Client: My target is a bacterial DUF4382 domain-containing protein: MHLDFAVVSDYALVDQAGKISVLGIFQHIWVQQFPAMHPRLHLVLRLKGKRTEIGEHGVQIHLADEQGIEILGGSGQVSFAEPPAGVVDIEAAAILVFDVPFPHPGLYRFQITIDGEEKATVPITVSQVPAGGGGGGGREQQTPLN

My starting antibody Fv is: VH: EVQLQQSGPELVQPGASVKISCKTSGYTLTVYAMHWVKQSHGKSLEWIGGIYYFVVLTSYKQSFKDKATLTVDKSSSTAYMELNSLTSEDSAVYYCATTSMEYWGQGTLVTVSA VL: DILLTQSPAILSVSPGERVSFSCRASQSIYMLLHWFQQRINGSPRLLIEYASNLASGIPSRFSGSGSGTDFTLTINSVESEDIADYYCQQKMIFPMTFGSGTKLEIK

Backbone model:
């Protein structure tokens, strides 16, 4: 089993036909000050496997800073149902939404583990906007749209 | 408007199972997960687990891992929670709620008779 | 698990008084604390998200403050319709957890 892709984005959805739409993929966030927060950060995963992998699989997701300090994390299970006759591969998509604190500037990484094996690392760089603007009027790149 | 409508109250015997439904309407394409919460009479709220609506990914609080089973039916936009091996400690109001917890079902009272 | 400790268990006030509810987290949750109101026989109602942001449709007499481990919900002038239980909640670290609640009574 492997991840076909893993991205962070502003928004995502799965339509009634089962197709994924991902809007505003990013790897960099600009904030006015620290500590900062990014509400509703989307982590979008596409999982692929073989028919022999039908059933439940353990999933662990952890976000850590460049020092390895965990910011958030969670675990769960992904269930793959039997695919239609003649389909050799199984697919699943997950849209995970997190309210993410960023205590300091630097590089953060989502680490995605499936069945005890690391399958992907998704980087996010968080930077403070340059000092600008006096009273009430700084330039800012806020959190991406949600 | 997102609306969550739960199935009605249940009176059940010890050792039985119960399956509670939570039908979503309105912004169903934007509901990523359904969460389930237990509230025993006069007590606080306790998270049971969550299930992602369009992919079967589940996460449970450890104490409910063997008690509750979360499922979804995509065609009817309905989430379900099954509680097994019921005891008097399972008597409570059970709620479904969206990921933001801005939208809650009306609650389903489960009473396990002595 | 993150423990949320609410105090006091019961607040008893007169109409028009200012009241404050306390919530303390067992570790830093930054500003990622949420407040709920639950009237008798009602479902929980989101009041405040992210420590200080009023949810849609919530009266301006409600406000929230705090960060890190110490958080406060305040009603500037209590009204009779505010009789309810109040809960704090975090969903940053799973399992998500709720405080034990504070009951507001009107004298």
């Amino acid at each position: 089993m492997h991840l076909d892709f893993a991205v962070v984005s502003d928004y995502a959805l799965v339509d009634q036909a089962g197709k994924i739409s991902v809007l505003g993929i990013f790897q960099h966030i600009w904030v006015q000050q620290f500590p900062a927060m990014h509400p509703r950060l989307h982590l979008v995963l596409r999982l692929k496997g073989k028919r022999t992998e039908i059933g439940e699989h353990g999933v662990q997701i952890h976000l850590a800073d460049e020092q390895g300090i965990e910011i958030l994390g969670g675990s769960g299970q992904v269930s793959f149902a039997e695919p239609p006759a003649g389909v050799v591969d199984i697919e699943a998509a997950a849209i995970l939404v997190f309210d993410v604190p960023f205590p300091h500037p630097g590089l953060y990484r989502f680490q995605i583990t499936i069945d005890g094996e690391e399958k992907a690392t998704v980087p996010i760089t968080v930077s403070q906007v340059p000092a600008g603007g006096g009273g009430g009027g700084g330039r800012e790149q806020q959190t991406p749209l949600n | 408007e997102v609306q969550l409508q739960q199935s009605g109250p249940e009176l059940v015997q010890p050792g039985a199972s119960v399956k509670i439904s939570c039908k979503t309407s309105g912004y169903t394409l934007t509901v990523y997960a359904m969460h389930w919460v237990k509230q025993s009479h006069g007590k606080s709220l306790e998270w049971i687990g969550g299930i992602y609506y369009f992919v079967v990914l589940t996460s449970y609080k450890q104490s409910f891992k063997d008690k509750a089973t979360l499922t979804v039916d995509k065609s009817s936009s309905t989430a379900y929670m099954e509680l097994n091996s019921l005891t008097s400690e399972d008597s409570a109001v059970y709620y479904c709620a969206t990921t933001s917890m801005e939208y809650w079902g009306q609650g389903t009272l489960v009473t396990v008779s002595a | 698990d993150i423990l949320l400790t609410q105090s006091p268990a019961i607040l008893s006030v007169s109409p028009g008084e200012r009241v404050s509810f306390s919530c303390r987290a067992s570790q830093s949750i930054y500003m990622l604390l949420h407040w709920f109101q639950q009237r008798i026989n009602g479902s929980p109602r989101l009041l405040i998200e992210y420590a200080s942001n009023l949810a849609s449709g919530i009266p301006s007499r409600f406000s929230g403050s705090g960060s890190g481990t110490d958080f406060t919900l305040t009603i500037n002038s209590v009204e009779s319709e505010d009789i309810a239980d109040y809960y704090c909640q975090q969903k940053m670290i799973f399992p998500m957890t709720f405080g034990s609640g504070t009951k507001l009574e009107i004298k």

How does it sit?

Consultant: It lies across the target's strands. With each chain numbered sequentially, heavy-chain CDR-H2 pairs backbones with target Gln77 and Ser79, while the light chain covers target Met37, Asp99 and Pro101. All structures and binding effects here are computed and may be mistaken. Each mutant is compared with the best design so far, the reference.

Client: What does heavy-chain V56G do to affinity?

Consultant: It sharply reduces predicted affinity. Val56 rests against target Ser79 and shares a backbone hydrogen bond with it, whereas the mutant has no reliable placement. Glycine may make this stretch of CDR-H2 too flexible.

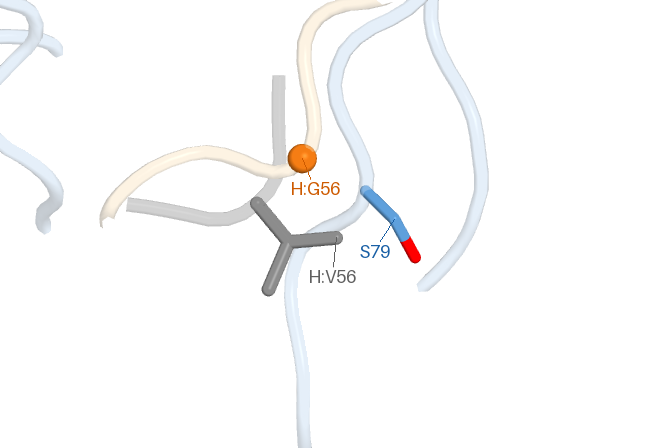
Heavy-chain V56G beside target Ser79, with old side chains gray, new ones orange and target residues blue. The close-ups each come from a single predicted structure, whose polar contacts are dashed; the discussion ignores those that don't recur across predictions.

Client: Is heavy-chain S59K with light-chain Y50F better, worse or a tie?

Consultant: Far worse, as modelled. Ser59 hydrogen-bonds to target Ser75's backbone, and Tyr50 in CDR-L2 to target Asp99. Lysine is much longer and phenylalanine lacks the hydroxyl, so either could explain why no clear binding mode emerges.

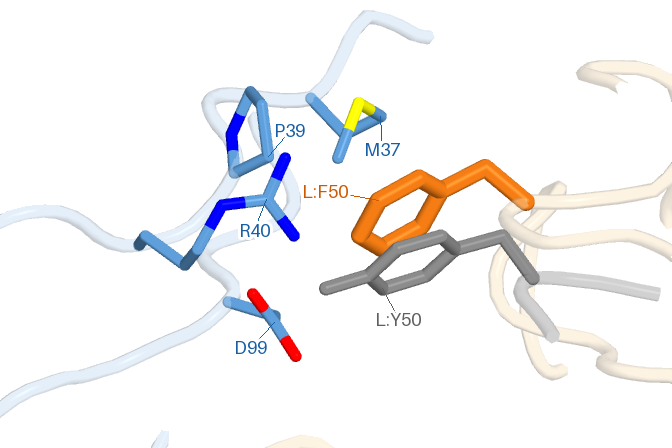
Light-chain Y50F near target Met37, Arg40 and Asp99.

Client: True or false: heavy-chain T99E strengthens binding.

Consultant: True, predicted binding improves. Thr99 in CDR-H3 has no lasting contact, but the longer, negative glutamate forms a salt bridge with target Arg40 and touches target Val97. Charge pairing probably explains the gain. This becomes the reference.

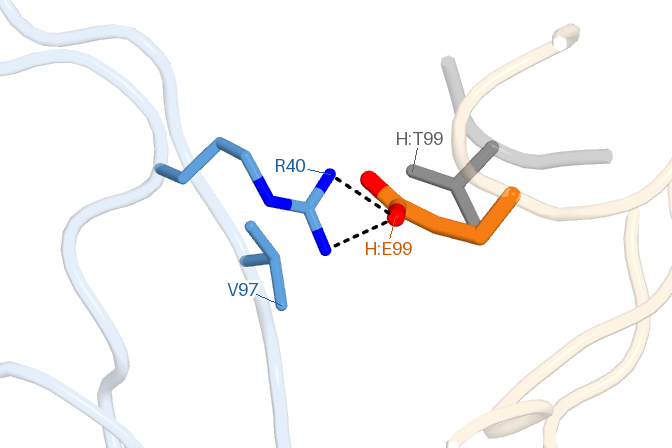
Heavy-chain T99E with target Arg40 and Val97.

Client: Is light-chain Y30Q worth synthesizing for tighter binding?

Consultant: No, it is expected to bind far worse. Tyr30 in CDR-L1 lies against target Pro35, Pro101 and Pro103, and the mutant finds no convincing position. Aromatic rings suit proline surfaces, which flexible, polar glutamine probably covers poorly.

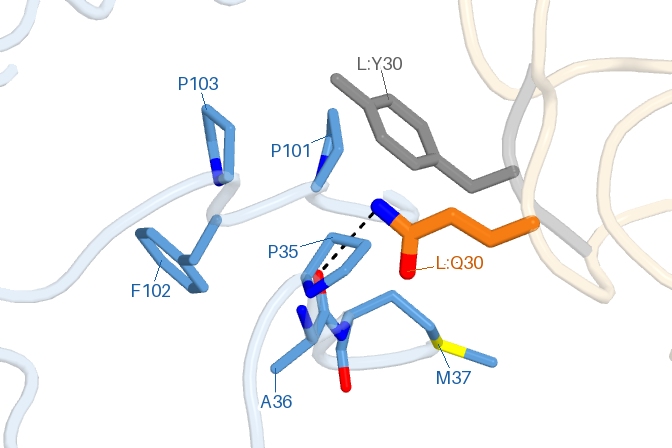
Light-chain Y30Q among target Pro35, Pro101 and Pro103.

Client: How does heavy-chain Y32K affect affinity?

Consultant: Predicted affinity holds about level. Lysine keeps this CDR-H1 position's hydrogen bond to target Ala12's backbone and its contact with Ile95. It loses target His42 and Val97 and brings positive charge near Arg40, so the contacts leave the tie unexplained. Tyrosine stays.

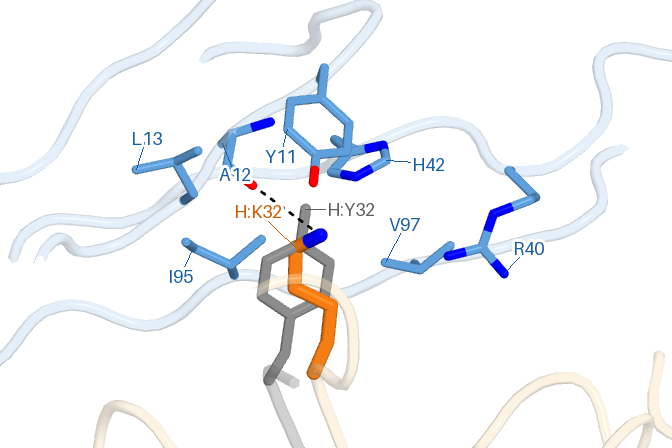
Heavy-chain Y32K near target Ala12, Arg40, His42 and Ile95.

Client: How would you tag heavy-chain Y32S, L57I and S59Q with light-chain Y50V?

Consultant: Far worse in the prediction, with no dependable placement. Both tyrosines lose their rings and reach, while Leu57's contact with target Val78 and Ser59's bond to target Ser75 are put at risk. No single mutation can be blamed.

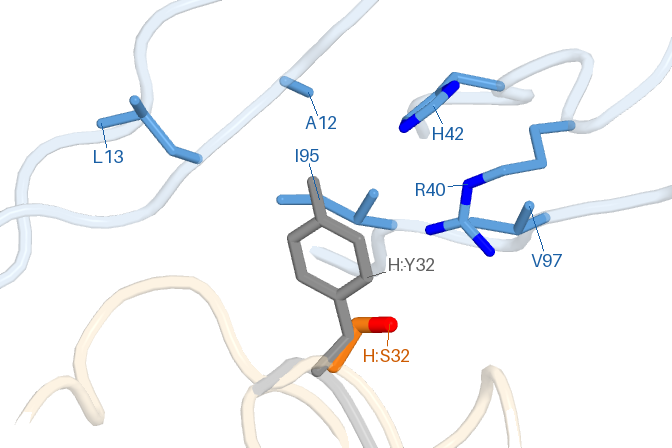
Heavy-chain Y32S, overlaid on the reference pose, near target Ala12, His42 and Ile95.

Client: True or false: heavy-chain V55S with L57F strengthens binding.

Consultant: True, by the prediction. Leu57 touches target Val78, whereas phenylalanine spreads over target Val59, Gly76 and Leu96. Position 55 goes from contacting target Val78 and Ala92 through Ala94 to just Ala94. The ring plausibly covers the hydrophobic patch better, though neither mutation is isolated. Both enter the reference.

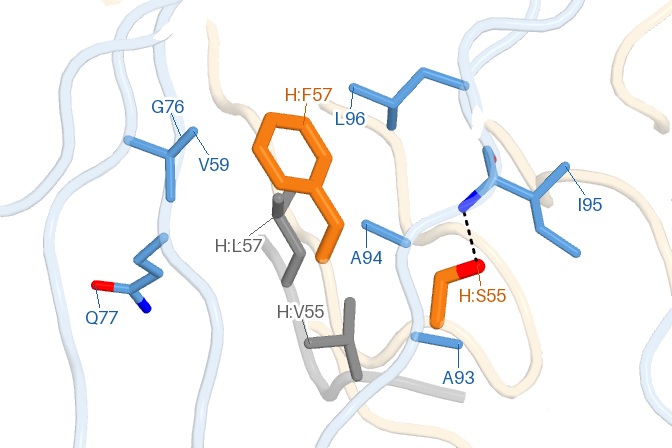
Heavy-chain L57F and V55S with target Val59, Gly76, Ala94 and Leu96.

Client: Should I make heavy-chain V31N and S100Y with light-chain L32A and M92L?

Consultant: Likely yes; computed binding improves, and all are carried forward. Ser100 only grazes target Arg40, while tyrosine hydrogen-bonds to it and lies against target Asp99. Leu92 in CDR-L3 keeps methionine's contact with target Pro101, adds Ile71 and Leu72, and pairs backbones with Gly73. Light-chain Tyr30 also gains a bond to target Glu70's backbone.

Meanwhile, Asn31 gives up target Tyr11 and Leu13, and Ala32 gives up target Met37, Asp99 and Pro101. The gains apparently outweigh these losses, but the credit is shared.

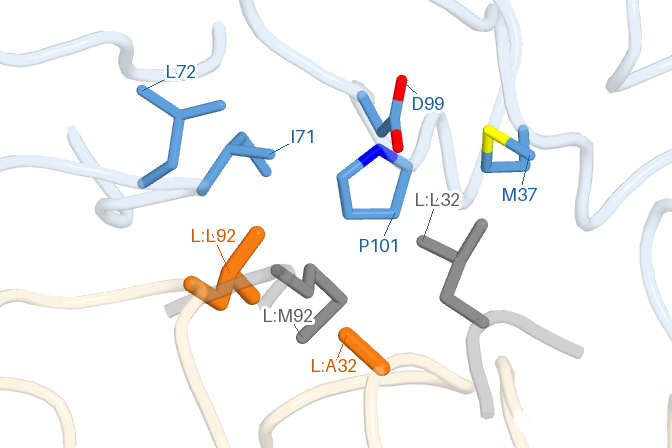
Light-chain M92L and L32A with target Met37, Ile71, Leu72 and Pro101.

Client: What do heavy-chain F54Y and S55T with light-chain Y30K and L92Y do?

Consultant: They greatly lower predicted affinity, leaving the placement uncertain. In the reference, Phe54 contacts target Leu13, Val14 and Ile95, Ser55 hydrogen-bonds to Ile95's backbone, and Leu92 meets target Ile71 and Leu72. Added bulk could disturb any of these. Losing Tyr30's ring is also suspect, given Y30Q.

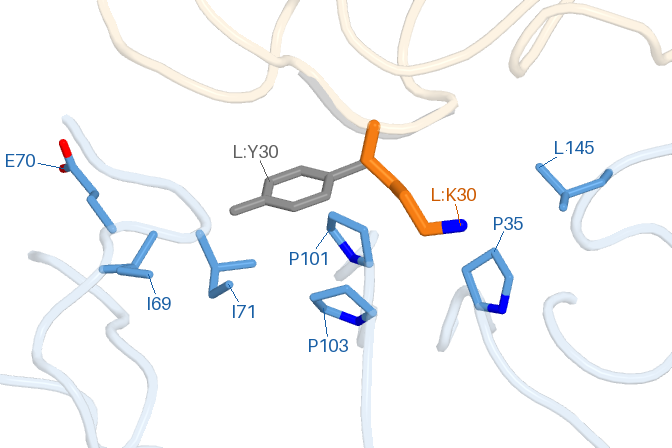
Light-chain Y30K, overlaid on the reference pose, near target Glu70, Ile71, Pro101 and Pro103.

Client: Better, worse or tie: heavy-chain F57L and S59V with light-chain N53H and I93Y?

Consultant: A predicted tie, so the reference stands. Leu57 retains target Leu96 but loses target Val59, and S59V forfeits the bond to target Ser75. Tyr93 keeps target Leu72 and adds Pro101, while position 53 stays clear. The binder shifts, and light-chain Glu49 gains a salt bridge with target Arg40, perhaps offsetting the losses.

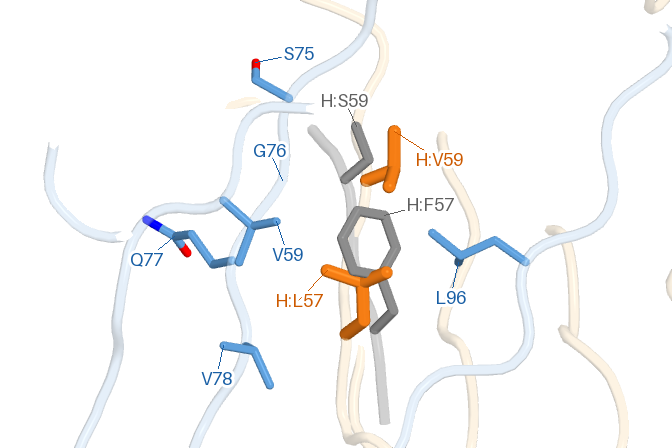
Heavy-chain F57L and S59V with target Val59, Ser75, Val78 and Leu96.

Client: True or false: heavy-chain Y32F and S55D with light-chain S52A and L92F strengthen binding.

Consultant: False; modelled binding is much weaker. The binder moves, position 32 leaves target Arg40, and Asp55 loses the bond to target Ile95. Phe92 keeps target Pro101 but loses Ile71, Leu72 and Gly73. Position 52 touches nothing either way. Charge at 55 or bulk at 92 may be responsible.

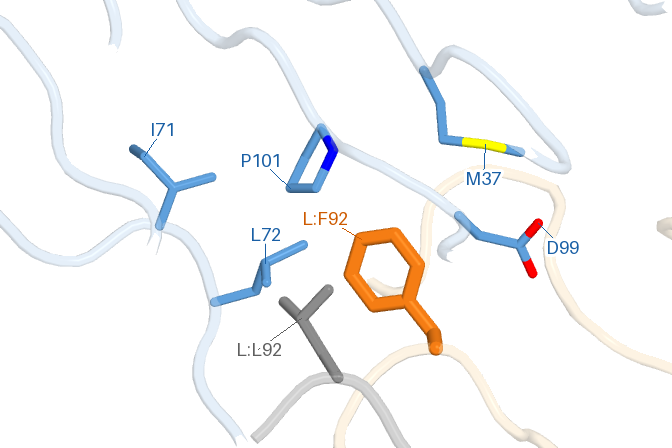
Light-chain L92F with target Ile71, Leu72, Asp99 and Pro101.

Client: Is heavy-chain V56G worth making on the current reference?

Consultant: No, it is predicted to bind worse. Valine now only brushes target Gln77 through Ser79 and Ala93, and glycine brushes just Gln77. Yet the binder shifts, separating heavy-chain Phe54 from target Ile95 and heavy-chain Tyr100 from target Asp99. Valine may matter mainly for holding the loop's shape.

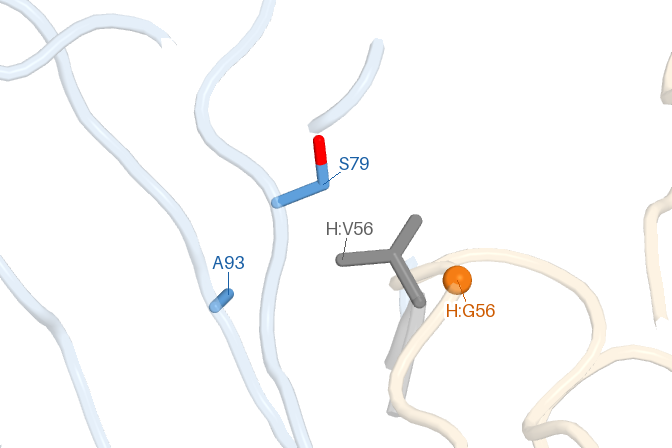
Heavy-chain V56G near target Ser79 and Ala93.

Client: What happens to affinity with heavy-chain Y53D and S55A plus light-chain N53R and F94L?

Consultant: It is expected to stay about the same, so none is kept. Neither position 53 engages the target, before or after. Ala55 loses the bond to target Ile95. Leu94 preserves the backbone bond to target Gly73, which needs no particular side chain, and adds contact with Gly74.

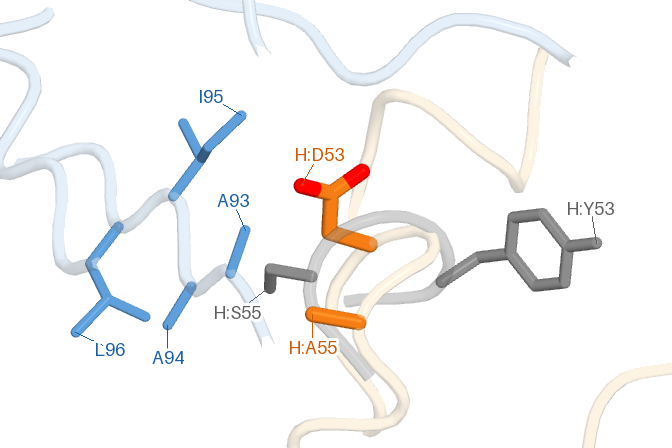
Heavy-chain S55A and Y53D with target Ala93 through Leu96.

Client: And your tag for heavy-chain S55A alone?

Consultant: A computed tie; serine stays. Alanine trades the hydrogen bond to target Ile95 for light contact along Ala93 through Ile95. That suggests the hydroxyl is dispensable and a small side chain suffices.

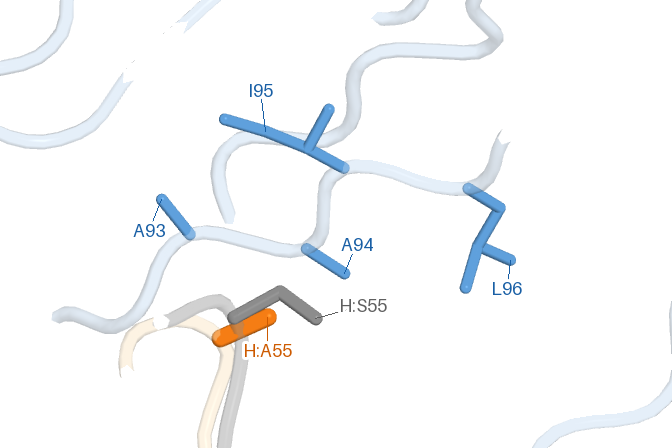
Heavy-chain S55A beside target Ala93, Ala94 and Ile95.

Client: True or false: heavy-chain S55E, F57W and S59D with light-chain S52I strengthen binding.

Consultant: False; predicted binding weakens. Glu55 loses touch with the target, Trp57 loses target Val59, and Asp59 loses the bond to target Ser75. Previously free position 52 reaches target Asn146, and the binder shifts. Acidic or larger side chains may fit poorly along these largely nonpolar strands.

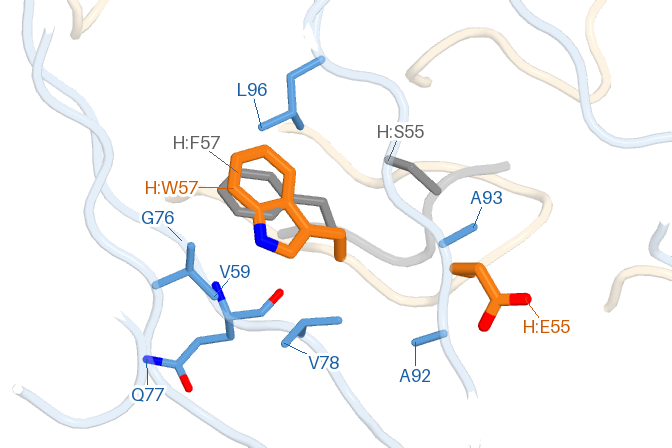
Heavy-chain F57W and S55E near target Val59, Val78, Ala93 and Leu96.

Client: Is light-chain I93G worth synthesizing?

Consultant: Probably not; predicted binding looks unchanged. Position 93 loses its contact with target Leu72, and neighboring Leu92 loses its bond to target Gly73. New hydrogen bonds, from heavy-chain Asn31 to target Arg40 and heavy-chain Val56 to target Ala93, may compensate. Isoleucine stays.

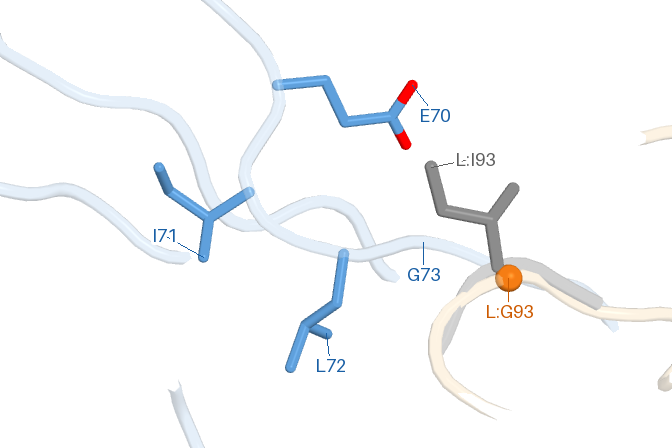
Light-chain I93G near target Leu72 and Gly73.

Client: Which design comes out best?

Consultant: The one carrying heavy-chain V31N, V55S, L57F, T99E and S100Y with light-chain L32A and M92L. It is predicted to bind far better than the start, through a confidently modelled interface.

Its sequence is: VH: EVQLQQSGPELVQPGASVKISCKTSGYTLTNYAMHWVKQSHGKSLEWIGGIYYFSVFTSYKQSFKDKATLTVDKSSSTAYMELNSLTSEDSAVYYCATEYMEYWGQGTLVTVSA VL: DILLTQSPAILSVSPGERVSFSCRASQSIYMALHWFQQRINGSPRLLIEYASNLASGIPSRFSGSGSGTDFTLTINSVESEDIADYYCQQKLIFPMTFGSGTKLEIK

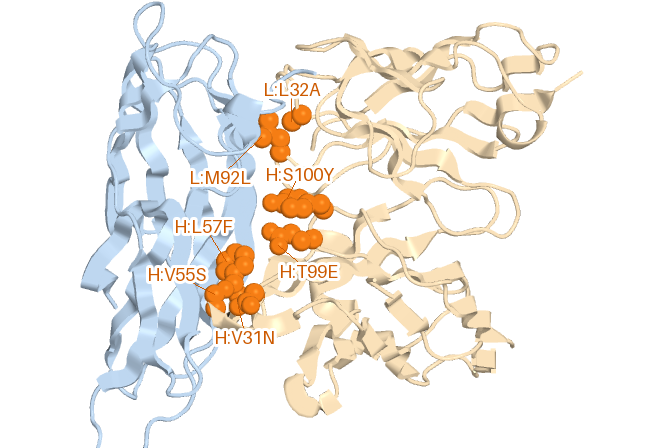
The final complex, with the target pale blue, the binder pale orange and side chains that differ from the start as orange spheres.

Client: So what does this target want from a binder?

Consultant: On the heavy chain, the predictions favor an acidic residue at 99 for target Arg40, and valine at 56 supporting the loop that pairs with target Gln77. The best design also has tyrosine at 100 beside Arg40, a small residue at 55, and phenylalanines at 54 and 57 over hydrophobic strand surfaces, though their individual benefits are not isolated.

On the light chain, they favor tyrosine at 30 against the target's prolines. With less certainty, they favor tyrosine at 50 for target Asp99 and leucine at 92 beside target Ile71 and Leu72. Position 93 looks tolerant.

The clearest things to avoid are glycine at heavy-chain 56 and losing the ring at light-chain 30. Acidic residues at heavy-chain 55, aromatics at light-chain 92 and replacements for light-chain Tyr50 also warrant caution, though they appear only in combinations predicted to bind worse.